Mutations in a minibinder against CGI121

A tyrosine on a helix of CGI121, a subunit of the EKC/KEOPS complex, marks a binding site that extends across neighbouring helices and loops. A 63-residue minibinder meets this site with two helices. The structures and outcomes described here all come from modelling, and none has been checked by experiment.

Target sequence: MESYHLSHFPVDHSSVHLAFFKNVTNSADLRKRLVAAATMEGEEGDRERDLLDYAFVEANMIVDREQLLTAIYSALQAASSGSLKTKTLHSEVLLSLHPSATPQINEALRKFGISATTKNLILVRIGPPSSCSTTSTSTSSPPSSDEDAKAEHEQKLVDAMSDLVEGEMTSLSQLRESDVDWKGLKKLYKLNEMNLPSNAPSTETEKDMLAAVITSTIATKTVAG

Starting binder: MSKKKITQLAYYPYQLKILSKAVKKIRKYLEEDNSNDKSIKDYLKKYEKNIEKIKKKIKKILQ

A model of the two together, with the target as the first chain:
Amino acid sequence: MESYHLSHFPVDHSSVHLAFFKNVTNSADLRKRLVAAATMEGEEGDRERDLLDYAFVEANMIVDREQLLTAIYSALQAASSGSLKTKTLHSEVLLSLHPSATPQINEALRKFGISATTKNLILVRIGPPSSCSTTSTSTSSPPSSDEDAKAEHEQKLVDAMSDLVEGEMTSLSQLRESDVDWKGLKKLYKLNEMNLPSNAPSTETEKDMLAAVITSTIATKTVAG
Amino acid sequence: MSKKKITQLAYYPYQLKILSKAVKKIRKYLEEDNSNDKSIKDYLKKYEKNIEKIKKKIKKILQ
């Protein structure tokens, strides 16, 4: 799991955690739970939505951490200016990945969200830092430093994510070694306009260029307005 | 300083970082693959233009 602190956003949204899971076996169940939770009523519905309060990202549509972090930055910008297009910040991350300046909510959820067949999954958690989050109840001893408090908070998030996702947590540095859907990415981000030799890039220099173009499209789709 | 200006002051430099990296990656691709492809060079021109546009937006906020 990777953790980031974004000090220029509101404290409730200043901590970002990314976890990459490979060989996921329960995507059909997770997808069903997400759909059911959206319309579930009462306290049971509230608890289920809290348990599922992540962005569930199809990792085959993500080329590196910078693409995903740029979409997160864009979603946080929208939240800070009161201009969310979706119901939640985590769903806004999925929308922000879509290249169109016109909100394509349903296509963004379909292309970048978890499906019943997803095998490679990224969880995104945006929330308060350990110092400003809900106080954890310690039964043994309090954390001895701010670093110990941060490590305890991150371990609780790792445990919660690992309870939710049946798969292997690995480094986001492994994203390009996974089954990246380069054909789908090129079509969606309109990269077929580049005269490239194949749908799948063959060199790291080509992958780096395509990743940078994808990330730049995400970063600037609102500036082009 | 307003909350909107603080957020913009964080976001515009982030956009410049992303675009500057993209320019470097495109130039490296063109050099290493010996490509003179016009469609790829047009991305360079677009990003260099966007960089200048964002620099102007930053200057306006800092006035």

Each round mutates the best binder so far, called the parent sequence, and is compared with it. Mutations are carried forward only where stated.

Round 1 tests E32D in helix 1, where Glu32 lies against target Thr205 and hydrogen-bonds to it. The mutation hardly moves predicted binding. Aspartate keeps both interactions, so the shorter acid apparently reaches far enough.

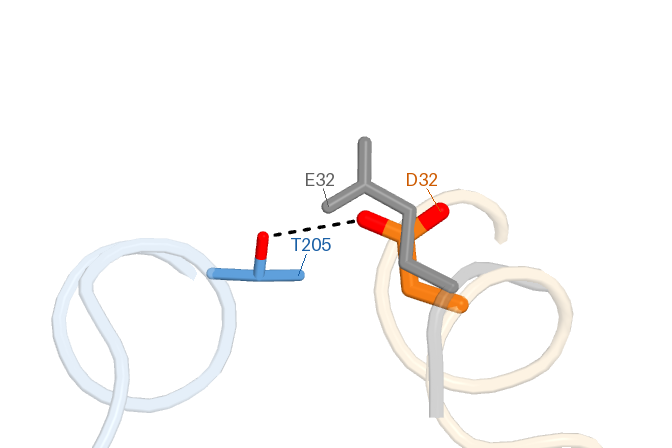
E32D beside target Thr205, with the old side chain gray, the new one orange and target residues blue. Only one of the repeated predictions is pictured each time, with dashes for its possible hydrogen bonds; the discussion ignores those that don't recur across predictions.

Round 2 tests A22V in helix 1, where Ala22 rests on target Ala212. If it is made, binding is likely to be far poorer. The variant cannot be placed reliably on the target, possibly because branched valine needs more room than this close approach allows.

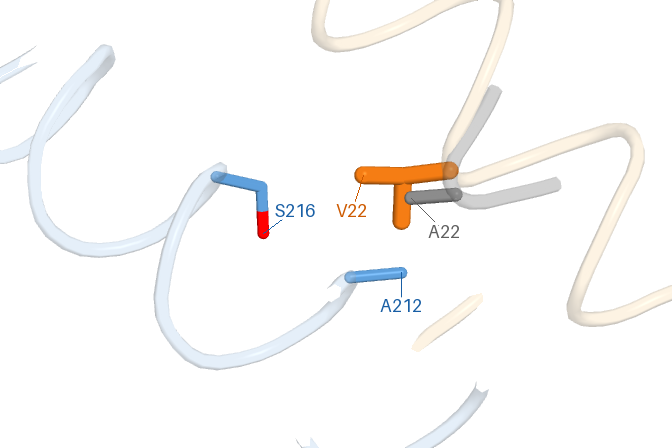
A22V with target Ala212 and Ser216.

Round 3 makes K25E in helix 1, where Lys25 contacts target Ala212 and forms a salt bridge with Asp208. Predicted recognition about equals that of the parent sequence. Glutamate lies against target Asp208, Met209 and Ala212 despite the neighbouring like charge, suggesting that the salt bridge contributes little.

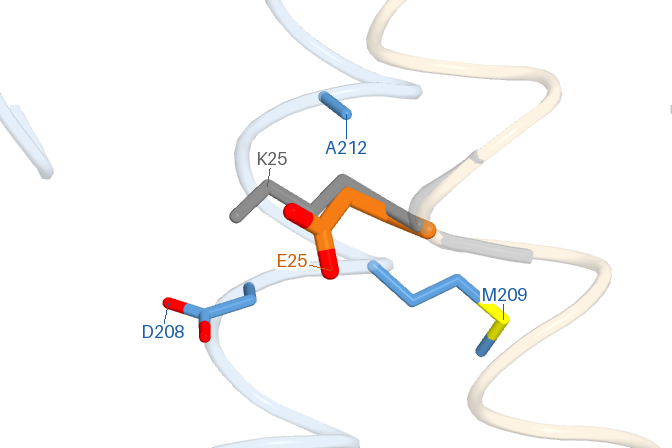
K25E with target Asp208, Met209 and Ala212.

Round 4 combines I18T/A22E/I26P/I40N. Binder Ile18 sits among target Glu66, Thr215, Ser216 and Ala219, while Ala22, Ile26 and Ile40 (helix 2) meet target Ala212, Met209 and Met194, respectively. Modelled binding deteriorates sharply. The binder shifts, Thr18 retains only target Glu66, Glu22 approaches acidic target Asp64 and Glu66, and binder Tyr11 and Tyr14 lose hydrogen bonds. Crowding, repulsion, lost hydrophobic surface and a helical proline could all contribute.

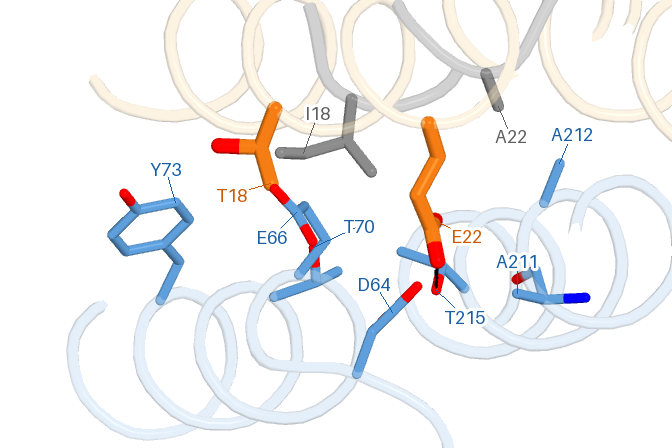
A22E and I18T near target Asp64, Glu66 and Thr215, with the old binder laid onto the new pose.

Round 5 makes Q8R/Q15E/K17V/E32A in helix 1. Gln15 hydrogen-bonds to the target Ala219 backbone and Glu32 to target Thr205, while Gln8 and Lys17 graze target Gln77 and Glu66. The predicted association is weaker than for the parent sequence. Both hydrogen bonds disappear and no replacement makes firm contact, which may explain the decline, although no single mutation is isolated.

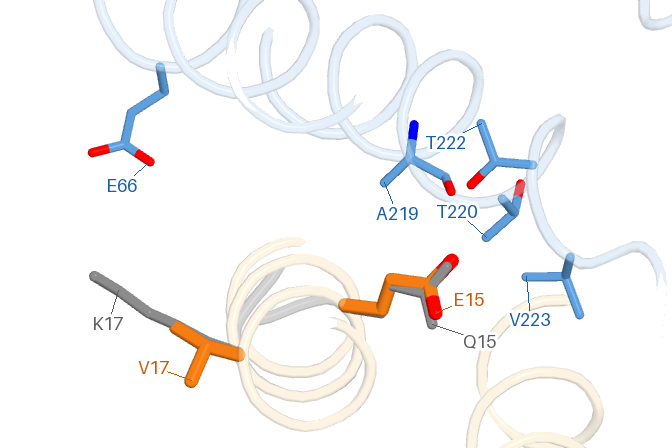
Q15E and K17V with target Glu66, Ala219 and Thr220.

Round 6 introduces K3F/Y29W/D37E/I54V. Binder Tyr29 lies among target Leu196, Thr205, Glu206 and Met209, while Lys3 (helix 1), Asp37 (loop) and Ile54 (helix 2) brush target Pro10, Asn195 and Val223. The computed verdict is impaired binding. Trp29 keeps the same partners, Phe3 and Val54 gain packing, and Glu37 has no lasting contact. Binder Asn36 replaces Ser39 in bonding to the target Asn195 backbone. These contacts do not clearly explain the loss.

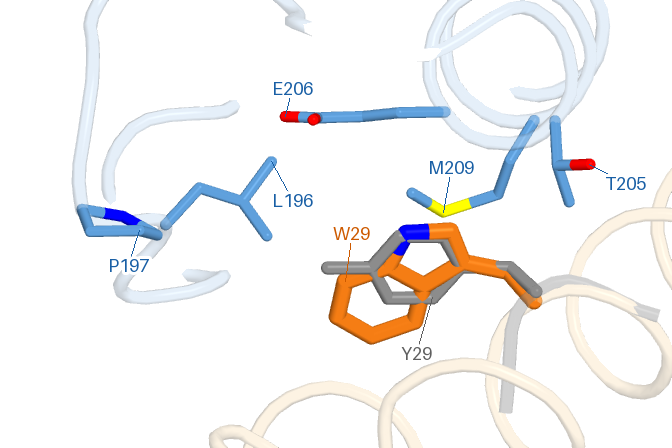
Y29W with target Leu196, Thr205, Glu206 and Met209.

Round 7 tests K3N/Y14F/I26V/Y29M. Binder Tyr14 lies on target Thr70 and Tyr73, hydrogen-bonding to the threonine's side chain and backbone. Lys3 skims target Pro10, and Ile26 and Tyr29 share target Met209. The combination greatly impairs predicted binding. Phe14 still packs but cannot form those bonds, Met29 trades target Leu196 and Glu206 for Pro197, and binder Ile18 loses some packing. Loosening at several points along helix 1 is a plausible cause.

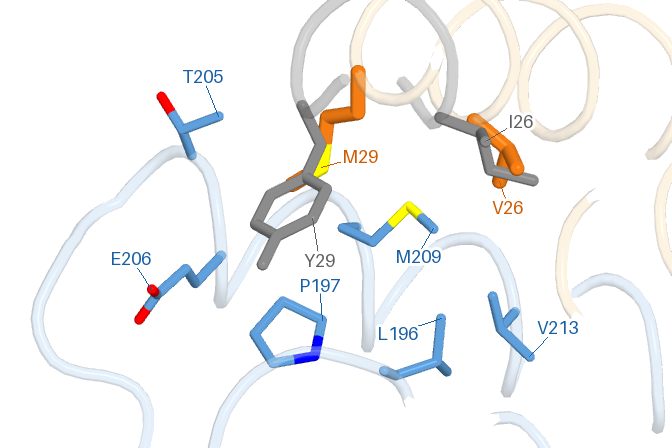
Y29M and I26V with target Leu196, Pro197 and Met209.

Round 8 makes K53M in helix 2, where Lys53 just reaches target Ala224. With this mutation, binding is likely to be comparable. Methionine settles against target Val223, apparently too small a gain to matter alone.

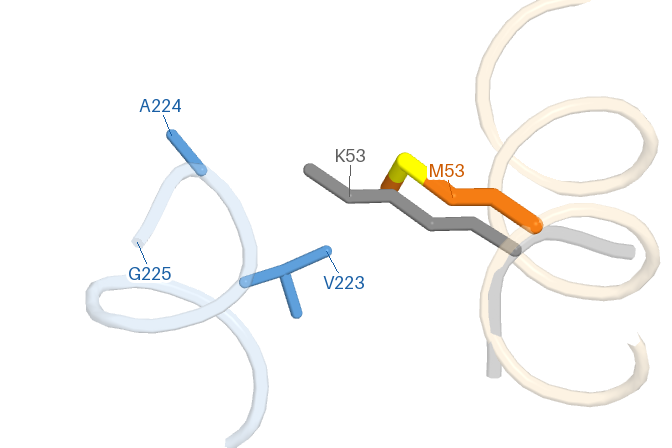
K53M with target Val223 and Ala224.

Round 9 tests D33A at the end of helix 1, where Asp33 grazes target Thr203. Predicted recognition is improved, and the variant becomes the parent sequence. Ala33 has no lasting target contact, but binder Asp37 takes over the bond to the target Asn195 backbone from Ser39, which now rests on target Glu193 and Met194. The benefit therefore seems indirect, perhaps through better seating of the adjoining loop.

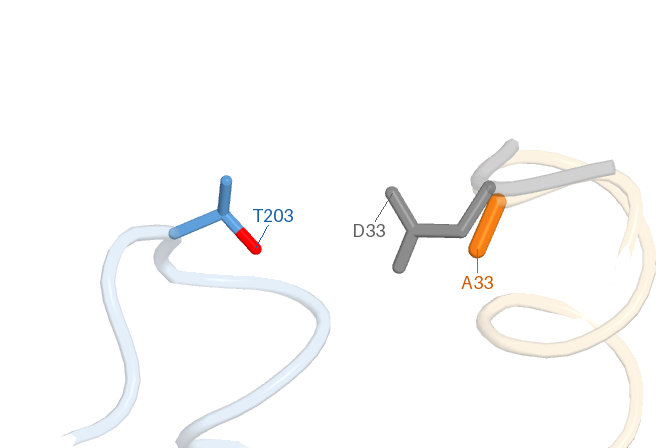
D33A with target Thr203.

Round 10 introduces K4R/Q8L/Y11L/Y14R in helix 1. Tyr11 contacts target Tyr73, Ser74 and Gln77 and bonds to the Ala219 backbone. Tyr14 engages target Thr70 and Tyr73, while Lys4 and Gln8 brush target Ser81 and Gln77. Modelled binding remains comparable. Leu11 retains target Tyr73 and Gln77, and Arg14 still bonds to target Thr70 while replacing binder Lys21 in a salt bridge with target Glu66. Gains and losses may cancel.

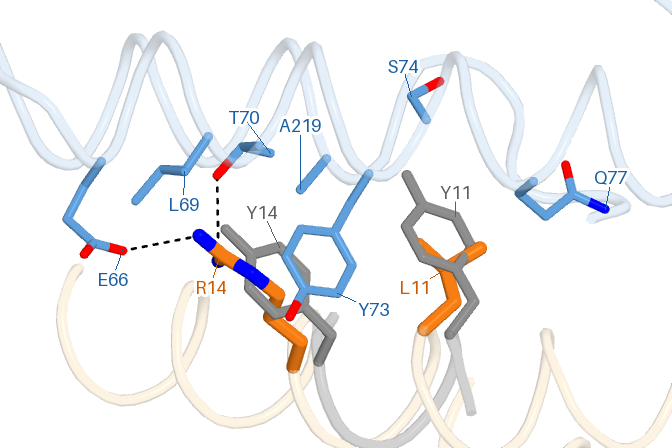
Y14R and Y11L with target Glu66, Thr70, Tyr73 and Gln77.

Round 11 makes K53I, where Lys53 now lacks a persistent target contact. The predicted association is about as strong as for the parent sequence. Isoleucine only skims target Val223, probably burying little surface.

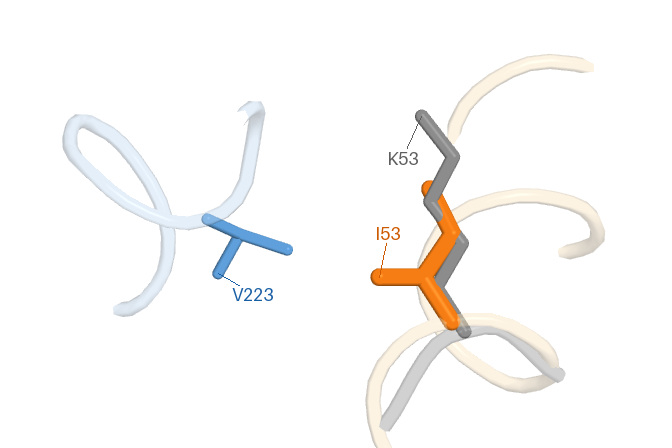
K53I with target Val223.

Round 12 tests I6R early in helix 1, where Ile6 has no regular target partner. The computed verdict is essentially no change in binding. Arginine just reaches target His8, consistent with a position at the rim.

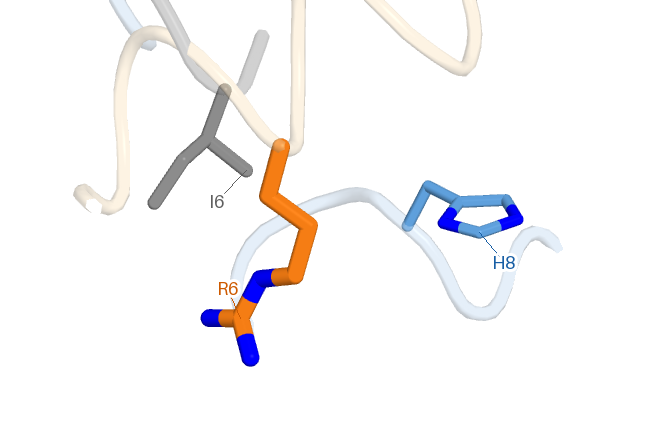
I6R with target His8.

Round 13 makes T7S in helix 1, where Thr7 lies against target Phe9, Gln77 and Ser80. The mutation leaves predicted binding about where it was. Serine only brushes target Gln77 and Ser81, so the packing supplied by threonine's methyl group seems dispensable.

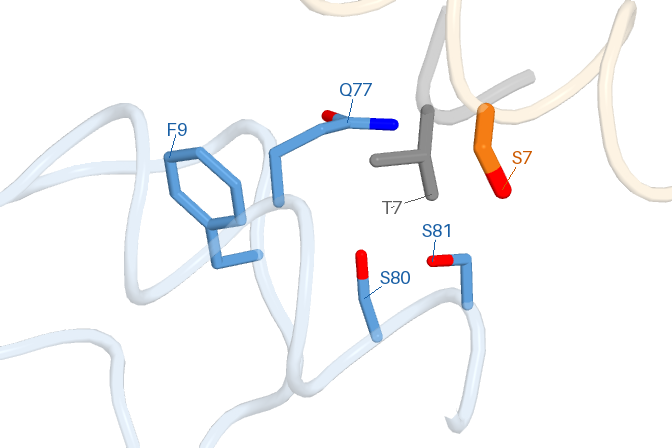
T7S with target Phe9, Gln77, Ser80 and Ser81.

Round 14 tests Q8K, where binder Gln8 lightly touches target Gln77. If it is made, binding is expected to be similar. Lysine merely grazes target Gly225, and its charge apparently finds no firm partner.

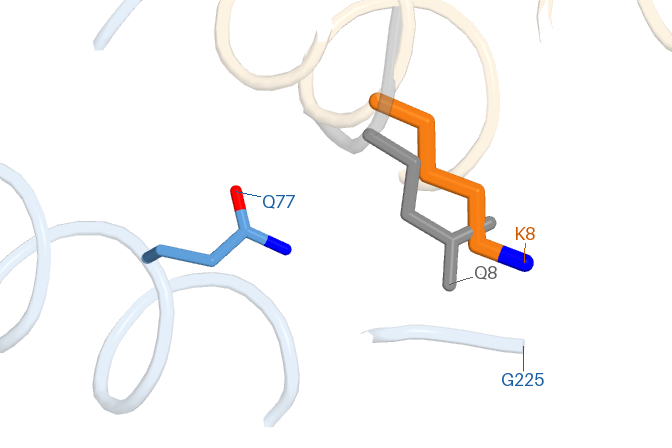
Q8K with target Gln77 and Gly225.

Round 15 makes K25R, where Lys25 rests on target Asp208 and Ala212. Predicted recognition roughly matches that of the parent sequence. Arginine keeps both contacts and lies near the like charge of target Arg176. Together with K25E, this suggests that charge matters little here.

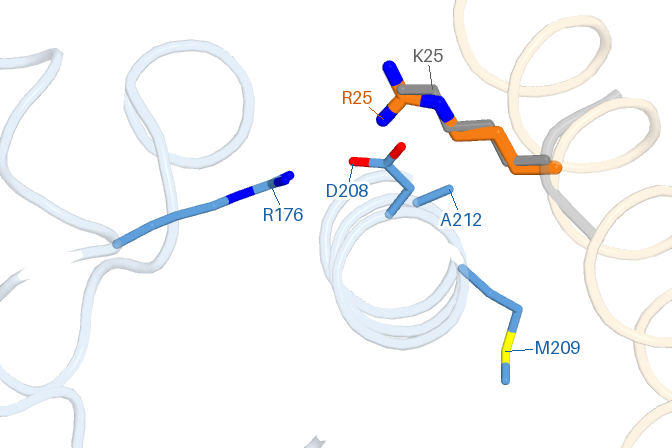
K25R with target Arg176, Asp208 and Ala212.

Round 16 combines K3Q/T7S/Y11F/K53I. Neither lysine has a persistent contact, Thr7 meets target Phe9, Gln77 and Ser80, and Tyr11 lies on target Tyr73, Ser74 and Gln77 while bonding to the Ala219 backbone. Modelled binding improves, and all four mutations enter the parent sequence. Gln3 bonds to the target His8 backbone and rests on Pro10, Ser7 retains target Phe9, and Ile53 meets target Val223. Phe11 preserves the ring's packing without the hydrogen bond. T7S and K53I are each neutral alone, so the gain may come from K3Q, Y11F or the combination.

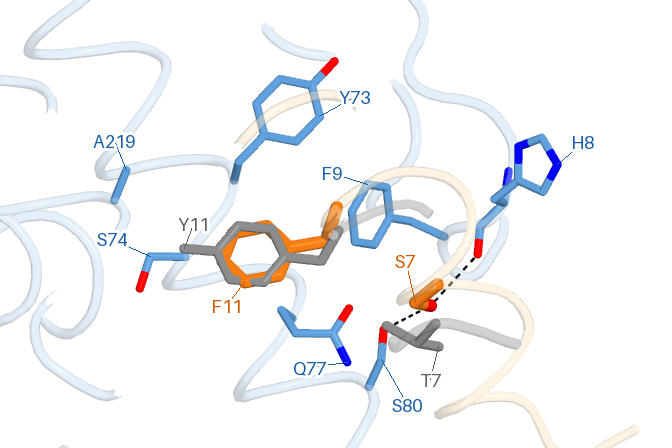
Y11F and T7S with target Phe9, Tyr73, Ser74 and Gln77.

Round 17 tests Y14H, where Tyr14 still lies on target Thr70 and Tyr73 and bonds to the threonine. The predicted association is about as strong as for the parent sequence. Histidine loses the backbone bond but keeps the packing and the bond to the target Thr70 side chain, which may suffice.

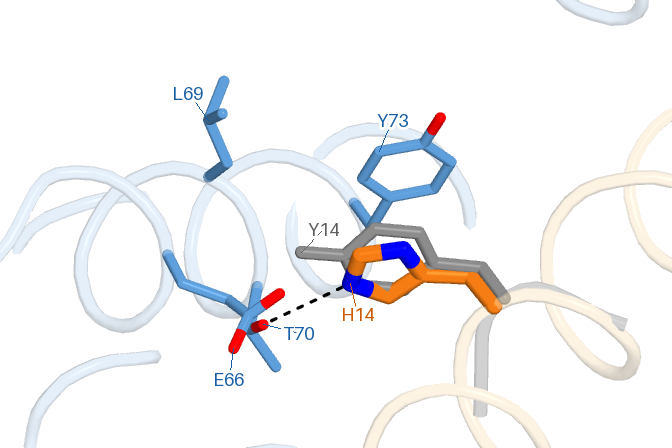
Y14H with target Thr70 and Tyr73.

The best design overall carries K3Q/T7S/Y11F/D33A/K53I. It is predicted to bind better than the starting binder, and its interface is modelled with confidence.

Final binder: MSQKKISQLAFYPYQLKILSKAVKKIRKYLEEANSNDKSIKDYLKKYEKNIEIIKKKIKKILQ

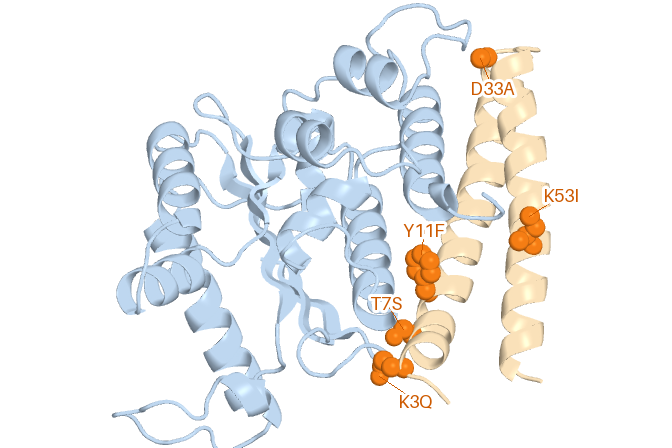
The final complex, with the target pale blue, the binder pale orange and side chains that differ from the start as orange spheres.

The predictions favor a binder whose first helix carries most of the interface. Binder position 11 suits a hydrophobic side chain against target Tyr73 and needs no hydroxyl. Position 14 suits one that both packs and hydrogen-bonds to target Thr70, as tyrosine, histidine and arginine do. Position 22 is best kept small opposite target Ala212. Binder Ile18, Ile26, Tyr29 and Ile40 appear worth keeping for packing, as do Gln15 and an acid at position 32 for hydrogen bonds, although the losses at these positions all come from combined mutations.

At the edges, the favored design has Gln3 reaching the target His8 backbone, Ile53 on target Val223, and Ala33 preceding a loop seated on target Met194 and Asn195. Binder positions 6, 7, 8 and 25 tolerate the single mutations tried. The predictions argue most directly against added bulk at position 22, and more tentatively against proline in helix 1 or the removal of several hydrogen bonds and packing contacts at once.